The target is an HTH gntR-type domain-containing protein from Sporomusaceae.

Target sequence: MLEKIERIKLSEEILRRLKEMIKSGKFGYGDKLPVEKRIAEIFGVSRTTVREALAVLEAEGWVTTKHGGGTYVKRVHGHDPIEPLTVMLGGNDTAILELMELRRILEGEVAMLAASRATDDDIVALHQVFRDMSQDIALGKDTASSDFAFHYRVARAAKNNTILSVISSLHELYYQVVHTNRWHWSKPKDYDRILSEHGAILHAIEKRQAAAAKKQMGIHLESTYHMIEEVLLKQGDAERQDQ

Starting minibinder sequence: DDDDSSDARLILLVLAVIPQYMSDSNDPEIREVVRELIERVKKIKNPRIRNMVIKLMAAALKYVGDDELLEELRS

Predicted complex (target, then binder):
Amino acid sequence: MLEKIERIKLSEEILRRLKEMIKSGKFGYGDKLPVEKRIAEIFGVSRTTVREALAVLEAEGWVTTKHGGGTYVKRVHGHDPIEPLTVMLGGNDTAILELMELRRILEGEVAMLAASRATDDDIVALHQVFRDMSQDIALGKDTASSDFAFHYRVARAAKNNTILSVISSLHELYYQVVHTNRWHWSKPKDYDRILSEHGAILHAIEKRQAAAAKKQMGIHLESTYHMIEEVLLKQGDAERQDQ
Amino acid sequence: DDDDSSDARLILLVLAVIPQYMSDSNDPEIREVVRELIERVKKIKNPRIRNMVIKLMAAALKYVGDDELLEELRS
């Protein structure tokens, strides 16, 4: 009599426990959950009970099943703009070029707004990040962090919290891809171009030249697109040669 | 040029609205905004940009499980 009711509650209890493990960080974003058999062993329940709990967990958006199998953790209840982009980019490095096209379209408009709206404090902050970038180059250091900081300050200078939130999410995804792939942002052949491009954006914003700010941001992000294309081609050649 | 600025503003609006929709997909006002955006994104002239935005919206609609709006996006 109570056994049928307890089977239903057992699946709900497994669901509850899996949610707690995700919330606590035992399974983080993008982590692969153990296979159904292993979960069943851990909790001392049937695989059918686990399968039912995982189906609900997926339906509620806590996890997803990918091609080739496996169940992976998603963000808890938080559906921000970056999660669809993460799905597009997962396991496909060429999707970074689509992200760059998106950045070029959006950040040109953002630079135009920044030129119109930047305060003196925003311009001071932009100059500081530009000096940090110059120093990184002079010391032979990677410029990914100062590049991120520069574009963040441009977005902040646009004086729109929604734009800042969207752009920050795109930048965090972009920077994560760069870091995970160990791409080096600055090489000696690029130093003069990198400084010239960022300096031109800063100059246009400082001089309140909205159309020029949009144009210079577009030039810069087109150059970045081609630099990533070059990295992807070398990555493909190295993989073929390393067999 | 005016088309590029209009497209950029539309993309920003999509990216701003999608999190609200994903948080409360049953709110009829938010859902109607998403339906209107679906019609507007289909009219983006640059096919590369249009396809990218459609992919983004499709991913969000799939994630929420809104099969009706997903079918509208794809029609």

All structures and effects on binding described here are computed, not measured.

## Variant 1: A8Q

Problem: A8, in binder helix 1, rests against target I105 and E109. Does A8Q make the binder bind better?

Solution: No, predicted binding is worse, and the starting design remains the current lead. The model cannot place the variant reliably; glutamine may be too long for this spot.

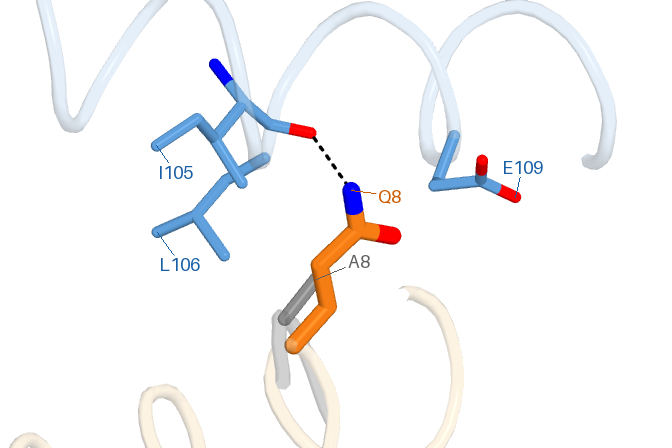
A8Q near target I105, L106 and E109, with the old side chain gray, the new one orange and target residues blue. Each close-up shows one of several predicted models, with close polar atoms joined by dashes; the text follows the consensus of the predictions, so the two can differ.

## Variant 2: A8F+I49L

Problem: Binder A8 meets target I105 and E109, and I49 in binder helix 3 also meets I105. Does binding go down after A8F+I49L?

Solution: Yes, it is predicted to fall, and no convincing complex emerges. Crowding at position 8 would fit again, though I49L could contribute.

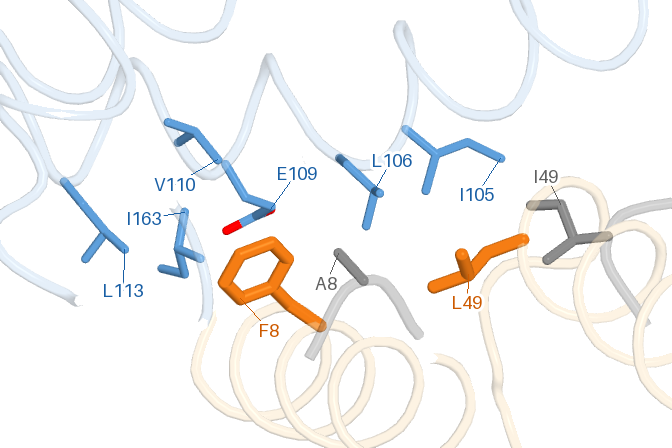
A8F+I49L with target residues including I105, L106 and E109.

## Variant 3: L15Y+M52R+K55L

Problem: Binder L15 touches target V166. In binder helix 3, M52 contacts target E98 and L102, while K55 contacts target M88 and forms a salt bridge with E98. Would L15Y+M52R+K55L give a better binder?

Solution: No, a worse one is predicted, with uncertain placement. Removing a salt bridge while altering two hydrophobic contacts offers several possible causes.

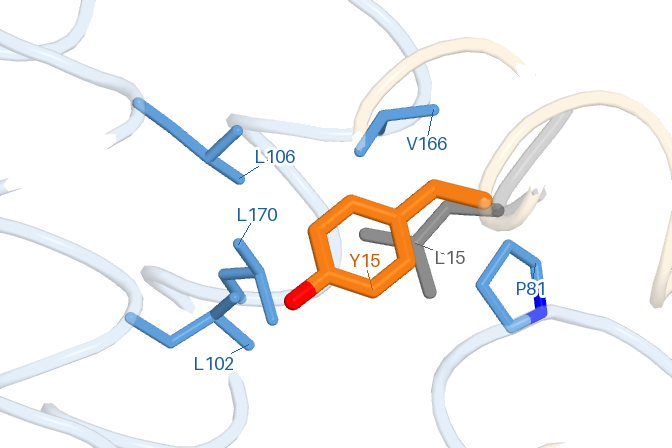
L15Y, overlaid on the earlier design's pose, near target L102, L106, V166 and L170.

## Variant 4: Y63A

Problem: Y63, in binder helix 3, only grazes target E83. Does Y63A damage the interface?

Solution: No, predicted binding holds. Alanine makes no lasting contact, suggesting that the ring adds little at this stage. With no gain, Y63 stays.

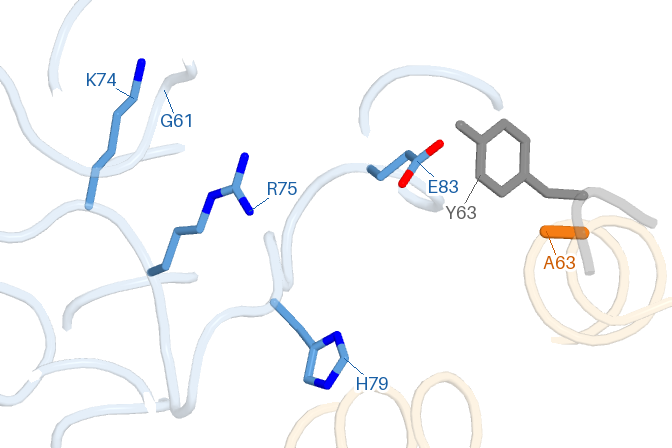
Y63A with target residues including R75, H79 and E83.

## Variant 5: L12I

Problem: L12, in binder helix 1, nestles against target L106, I163 and V166. Is L12I an improvement over the current lead?

Solution: Yes, a predicted improvement, and it is kept. I12 retains target L106 and I163, while binder K55 loses its contact with target M88. The contacts do not explain the gain; isoleucine's shape may simply fit better.

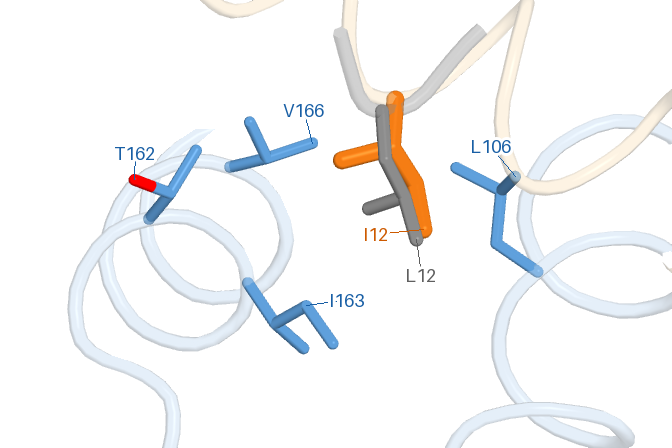
L12I beside target L106, T162, I163 and V166.

## Variant 6: A8S

Problem: In the current lead, binder A8 lies against target E109. Does A8S strengthen binding?

Solution: No, modelled binding weakens. Serine only brushes target I105, L106 and E109. Its hydroxyl may be costly to bury without a good partner, so small size alone seems insufficient.

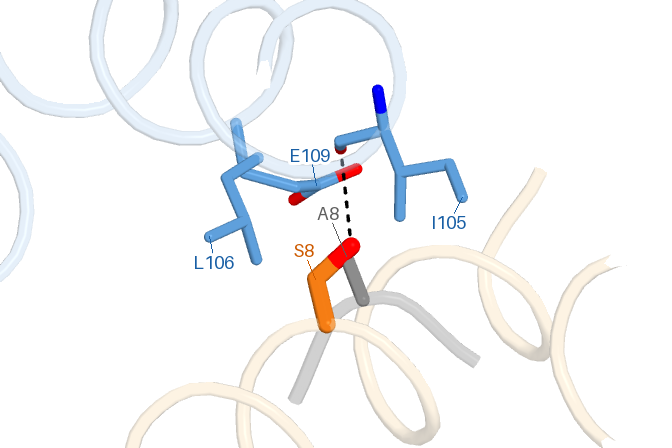
A8S beside target I105, L106 and E109.

## Variant 7: I12V

Problem: Binder I12 contacts target L106 and I163. Does binding drop after I12V?

Solution: Yes, predicted binding drops, with no dependable docked structure. Valine branches like isoleucine but is a carbon shorter. Given the leucine comparison, both reach and shape probably matter.

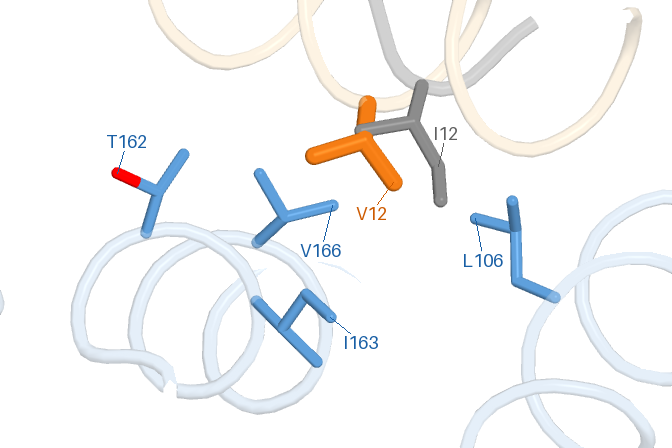
I12V with target L106, T162, I163 and V166.

## Variant 8: L15A+A16Q

Problem: In binder helix 1, L15 leans on target V166, and A16 skims target T162 and V166. Would L15A+A16Q make a better binder?

Solution: No, a far worse one is predicted, and its position is unclear. Losing leucine's hydrophobic surface, adding a larger polar neighbor, or both could be responsible.

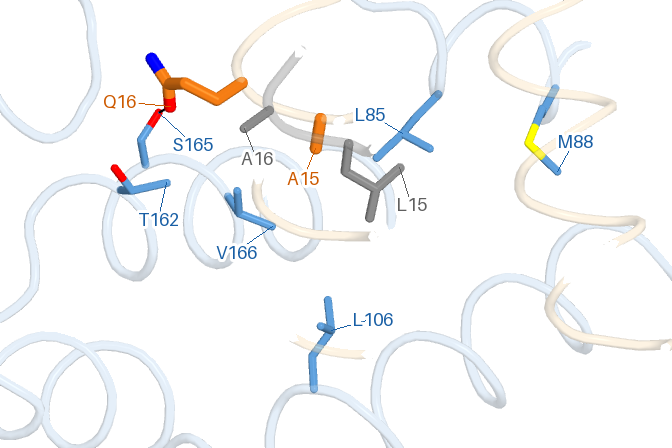
L15A+A16Q with target residues including L106, T162 and V166.

## Variant 9: S23L

Problem: S23, in binder helix 1, has no consistent target contact. Does S23L harm the interface?

Solution: No, it is predicted to benefit binding and joins the current lead. L23 also lacks a consistent contact, but binder M22 now reaches target M88. The effect may be indirect, since leucine favors a helix more than serine does.

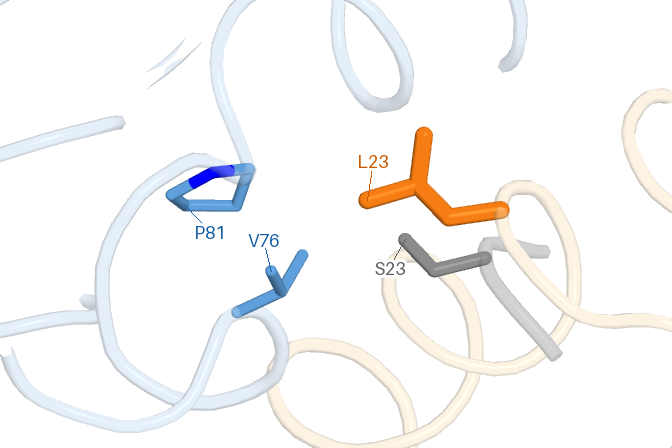
S23L with target V76 and P81.

## Variant 10: L56Q+A59F

Problem: In binder helix 3, L56 sits against target M88, L89 and L102, and A59 against M88. Does L56Q+A59F improve on the current lead?

Solution: No, it is a large predicted step backward, without a trustworthy binding arrangement. Polar glutamine probably suits this greasy patch poorly, although the bulky phenylalanine could also interfere.

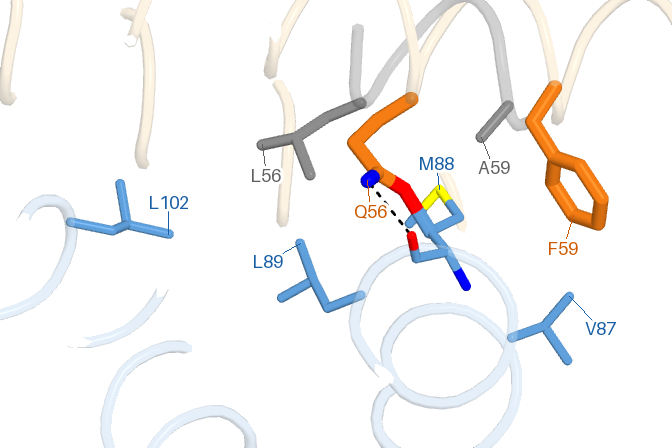
L56Q+A59F near target V87, M88, L89 and L102.

## Variant 11: M22I+N26G+I49V

Problem: Binder M22 contacts target P84, V87 and M88, binder loop residue N26 has no regular partner, and binder I49 meets target I105. Does M22I+N26G+I49V bind better?

Solution: No, computed binding is worse. I22 loses target M88, V49 only grazes target I105, and G26 remains unengaged. Binder L23 gains target P84, but thinner packing elsewhere may outweigh that.

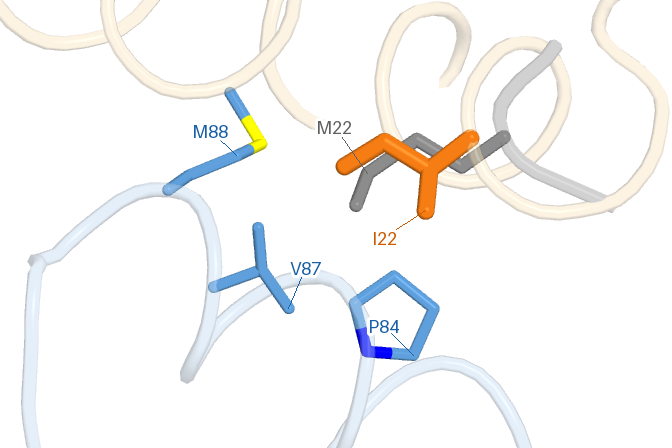
M22I beside target P84, V87 and M88.

## Variant 12: D4E+A59R

Problem: D4, in binder helix 1, forms a salt bridge with target K214, and binder A59 touches target M88. Does binding go down with D4E+A59R?

Solution: No, it is predicted to rise, and both substitutions are kept. E4 preserves the bridge, though near the like charge of target E109. R59 lies along target M88, L89 and G90, hydrogen-bonds to the M88 backbone and forms a salt bridge with target E98. These additions could explain the gain, but neither substitution is tested alone.

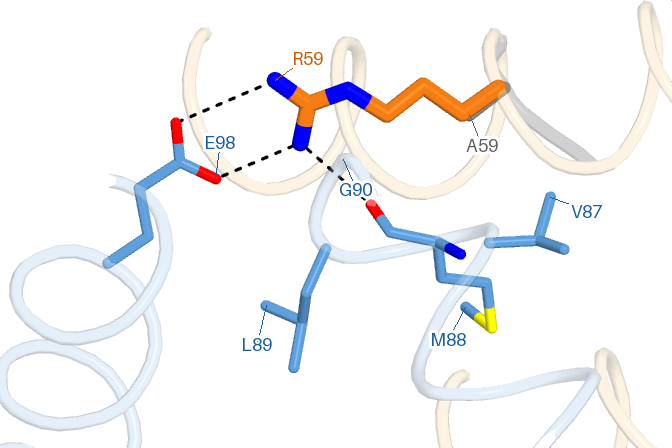
A59R with target V87, M88, L89, G90 and E98.

## Variant 13: V14E+R48N

Problem: V14, in binder helix 1, brushes target M88. R48, in binder helix 3, pairs with target E101, close to the target's positive R104. Would V14E+R48N yield a better binder?

Solution: No, a far worse one is expected, and the model finds no reliable placement. The lost salt bridge and a new charge near a hydrophobic surface are both plausible causes.

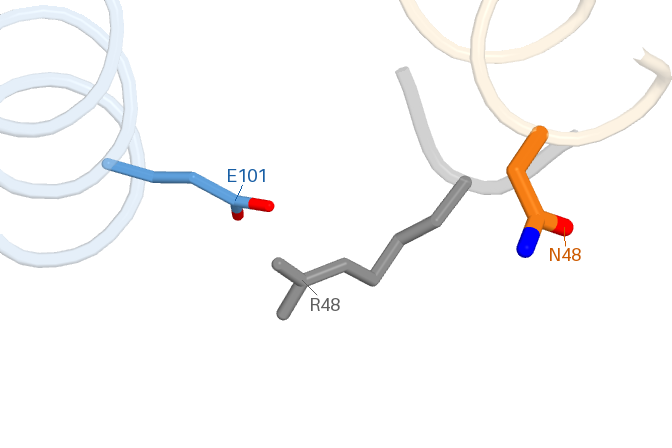
R48N, overlaid on the earlier design's pose, with target E101.

## Variant 14: K55R

Problem: Binder K55 forms a salt bridge with target E98. Does K55R damage the interface?

Solution: No, predicted binding holds, and the current lead is unchanged. The binder shifts but keeps the bridge, suggesting that either positive side chain serves.

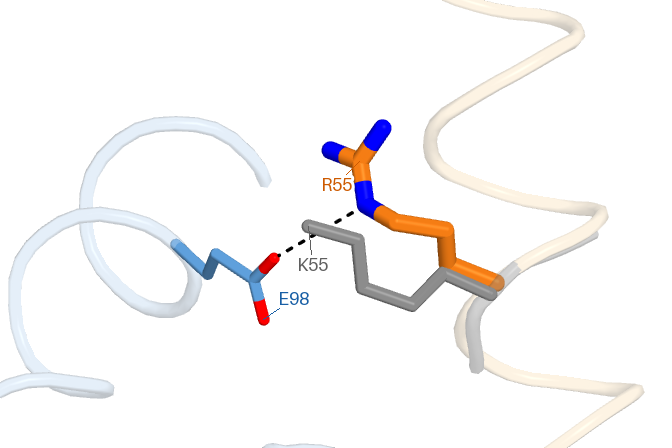
K55R with target E98.

## Variant 15: A16V

Problem: Binder A16 lightly touches target T162 and V166. Is A16V an improvement?

Solution: No, it is predicted to be on par, so alanine stays. Valine touches the same residues just as lightly, apparently adding little useful packing.

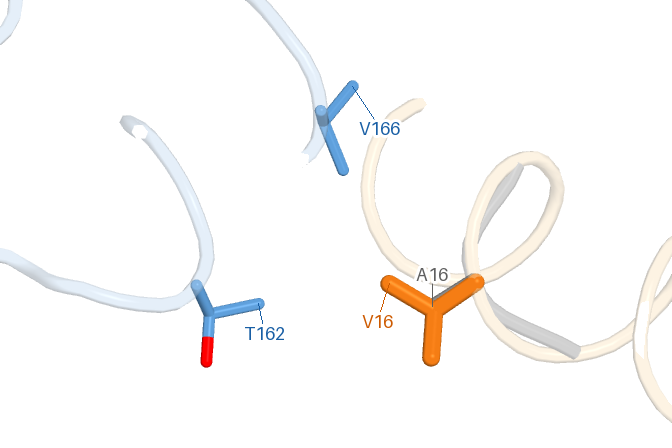
A16V near target T162 and V166, with the old binder overlaid on the new pose.

## Variant 16: R9M+M52L+K55R

Problem: R9, in binder helix 1, has no stable target contact. Binder M52 meets target E101, L102 and I105, and binder K55 pairs with target E98. Does R9M+M52L+K55R bind better?

Solution: Yes, predicted binding goes up, and all three carry forward. M9 reaches target I163, L52 contacts target E98, E101 and L102, and R55 keeps the bridge. Since K55R alone is neutral, hydrophobic packing at position 9, 52 or both is a likely source.

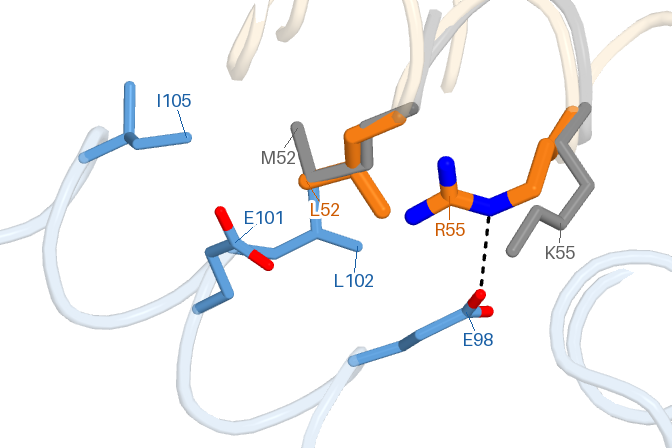
M52L+K55R with target E98, E101, L102 and I105.

## Variant 17: A60G

Problem: A60, in binder helix 3, just skims target M88. Does binding fall after A60G?

Solution: No, predicted binding stays level, and A60 is retained. Glycine also skims target M88, so the methyl group seems to add little.

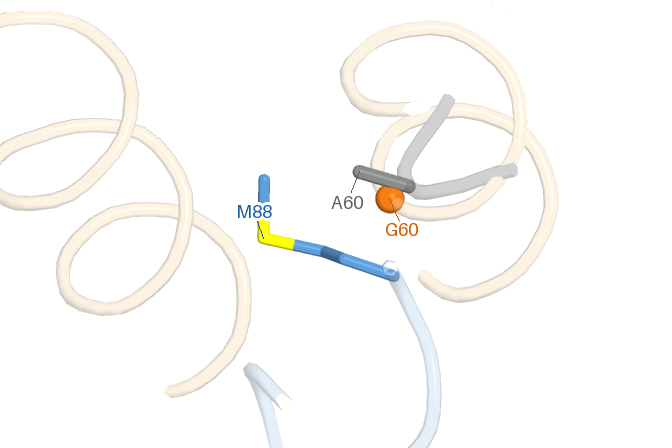
A60G with target M88.

## The final design

The overall best is variant 16, predicted to bind far better than the start, with a confidently modelled interface. It carries D4E+R9M+L12I+S23L+M52L+K55R+A59R.

Final sequence: DDDESSDAMLIILVLAVIPQYMLDSNDPEIREVVRELIERVKKIKNPRIRNLVIRLMARALKYVGDDELLEELRS

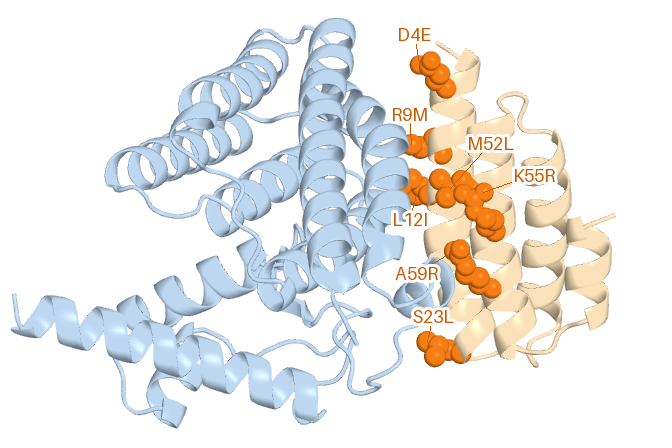
The final complex, with the target pale blue, the binder pale orange and side chains that differ from the start as orange spheres.

## What this target wants

The predictions favor hydrophobic coverage of two target patches. Binder M9, I11, I12, L15 and I49 cover target I105, L106, I163 and V166, with isoleucine preferred over leucine or valine at position 12. Next to them, alanine fares best of the residues tried at binder position 8. Binder I18, P19, M22, L23, L52, L56 and Y63 cover the region formed by target P84, V87, M88, L89 and L102.

Around that packing, the predictions favor complementary polar groups. Binder R48 pairs with target E101, and binder R55 and R59 with target E98, though lysine also serves at 55. An acidic residue at binder position 4 pairs with target K214, and binder S5 hydrogen-bonds to target E109.

The predictions disfavor larger or polar residues at binder position 8 and a shorter one at 12. Trimming binder L15, making L56 polar, charging V14 and removing the charge of R48 also look risky, although that evidence comes only from combined substitutions.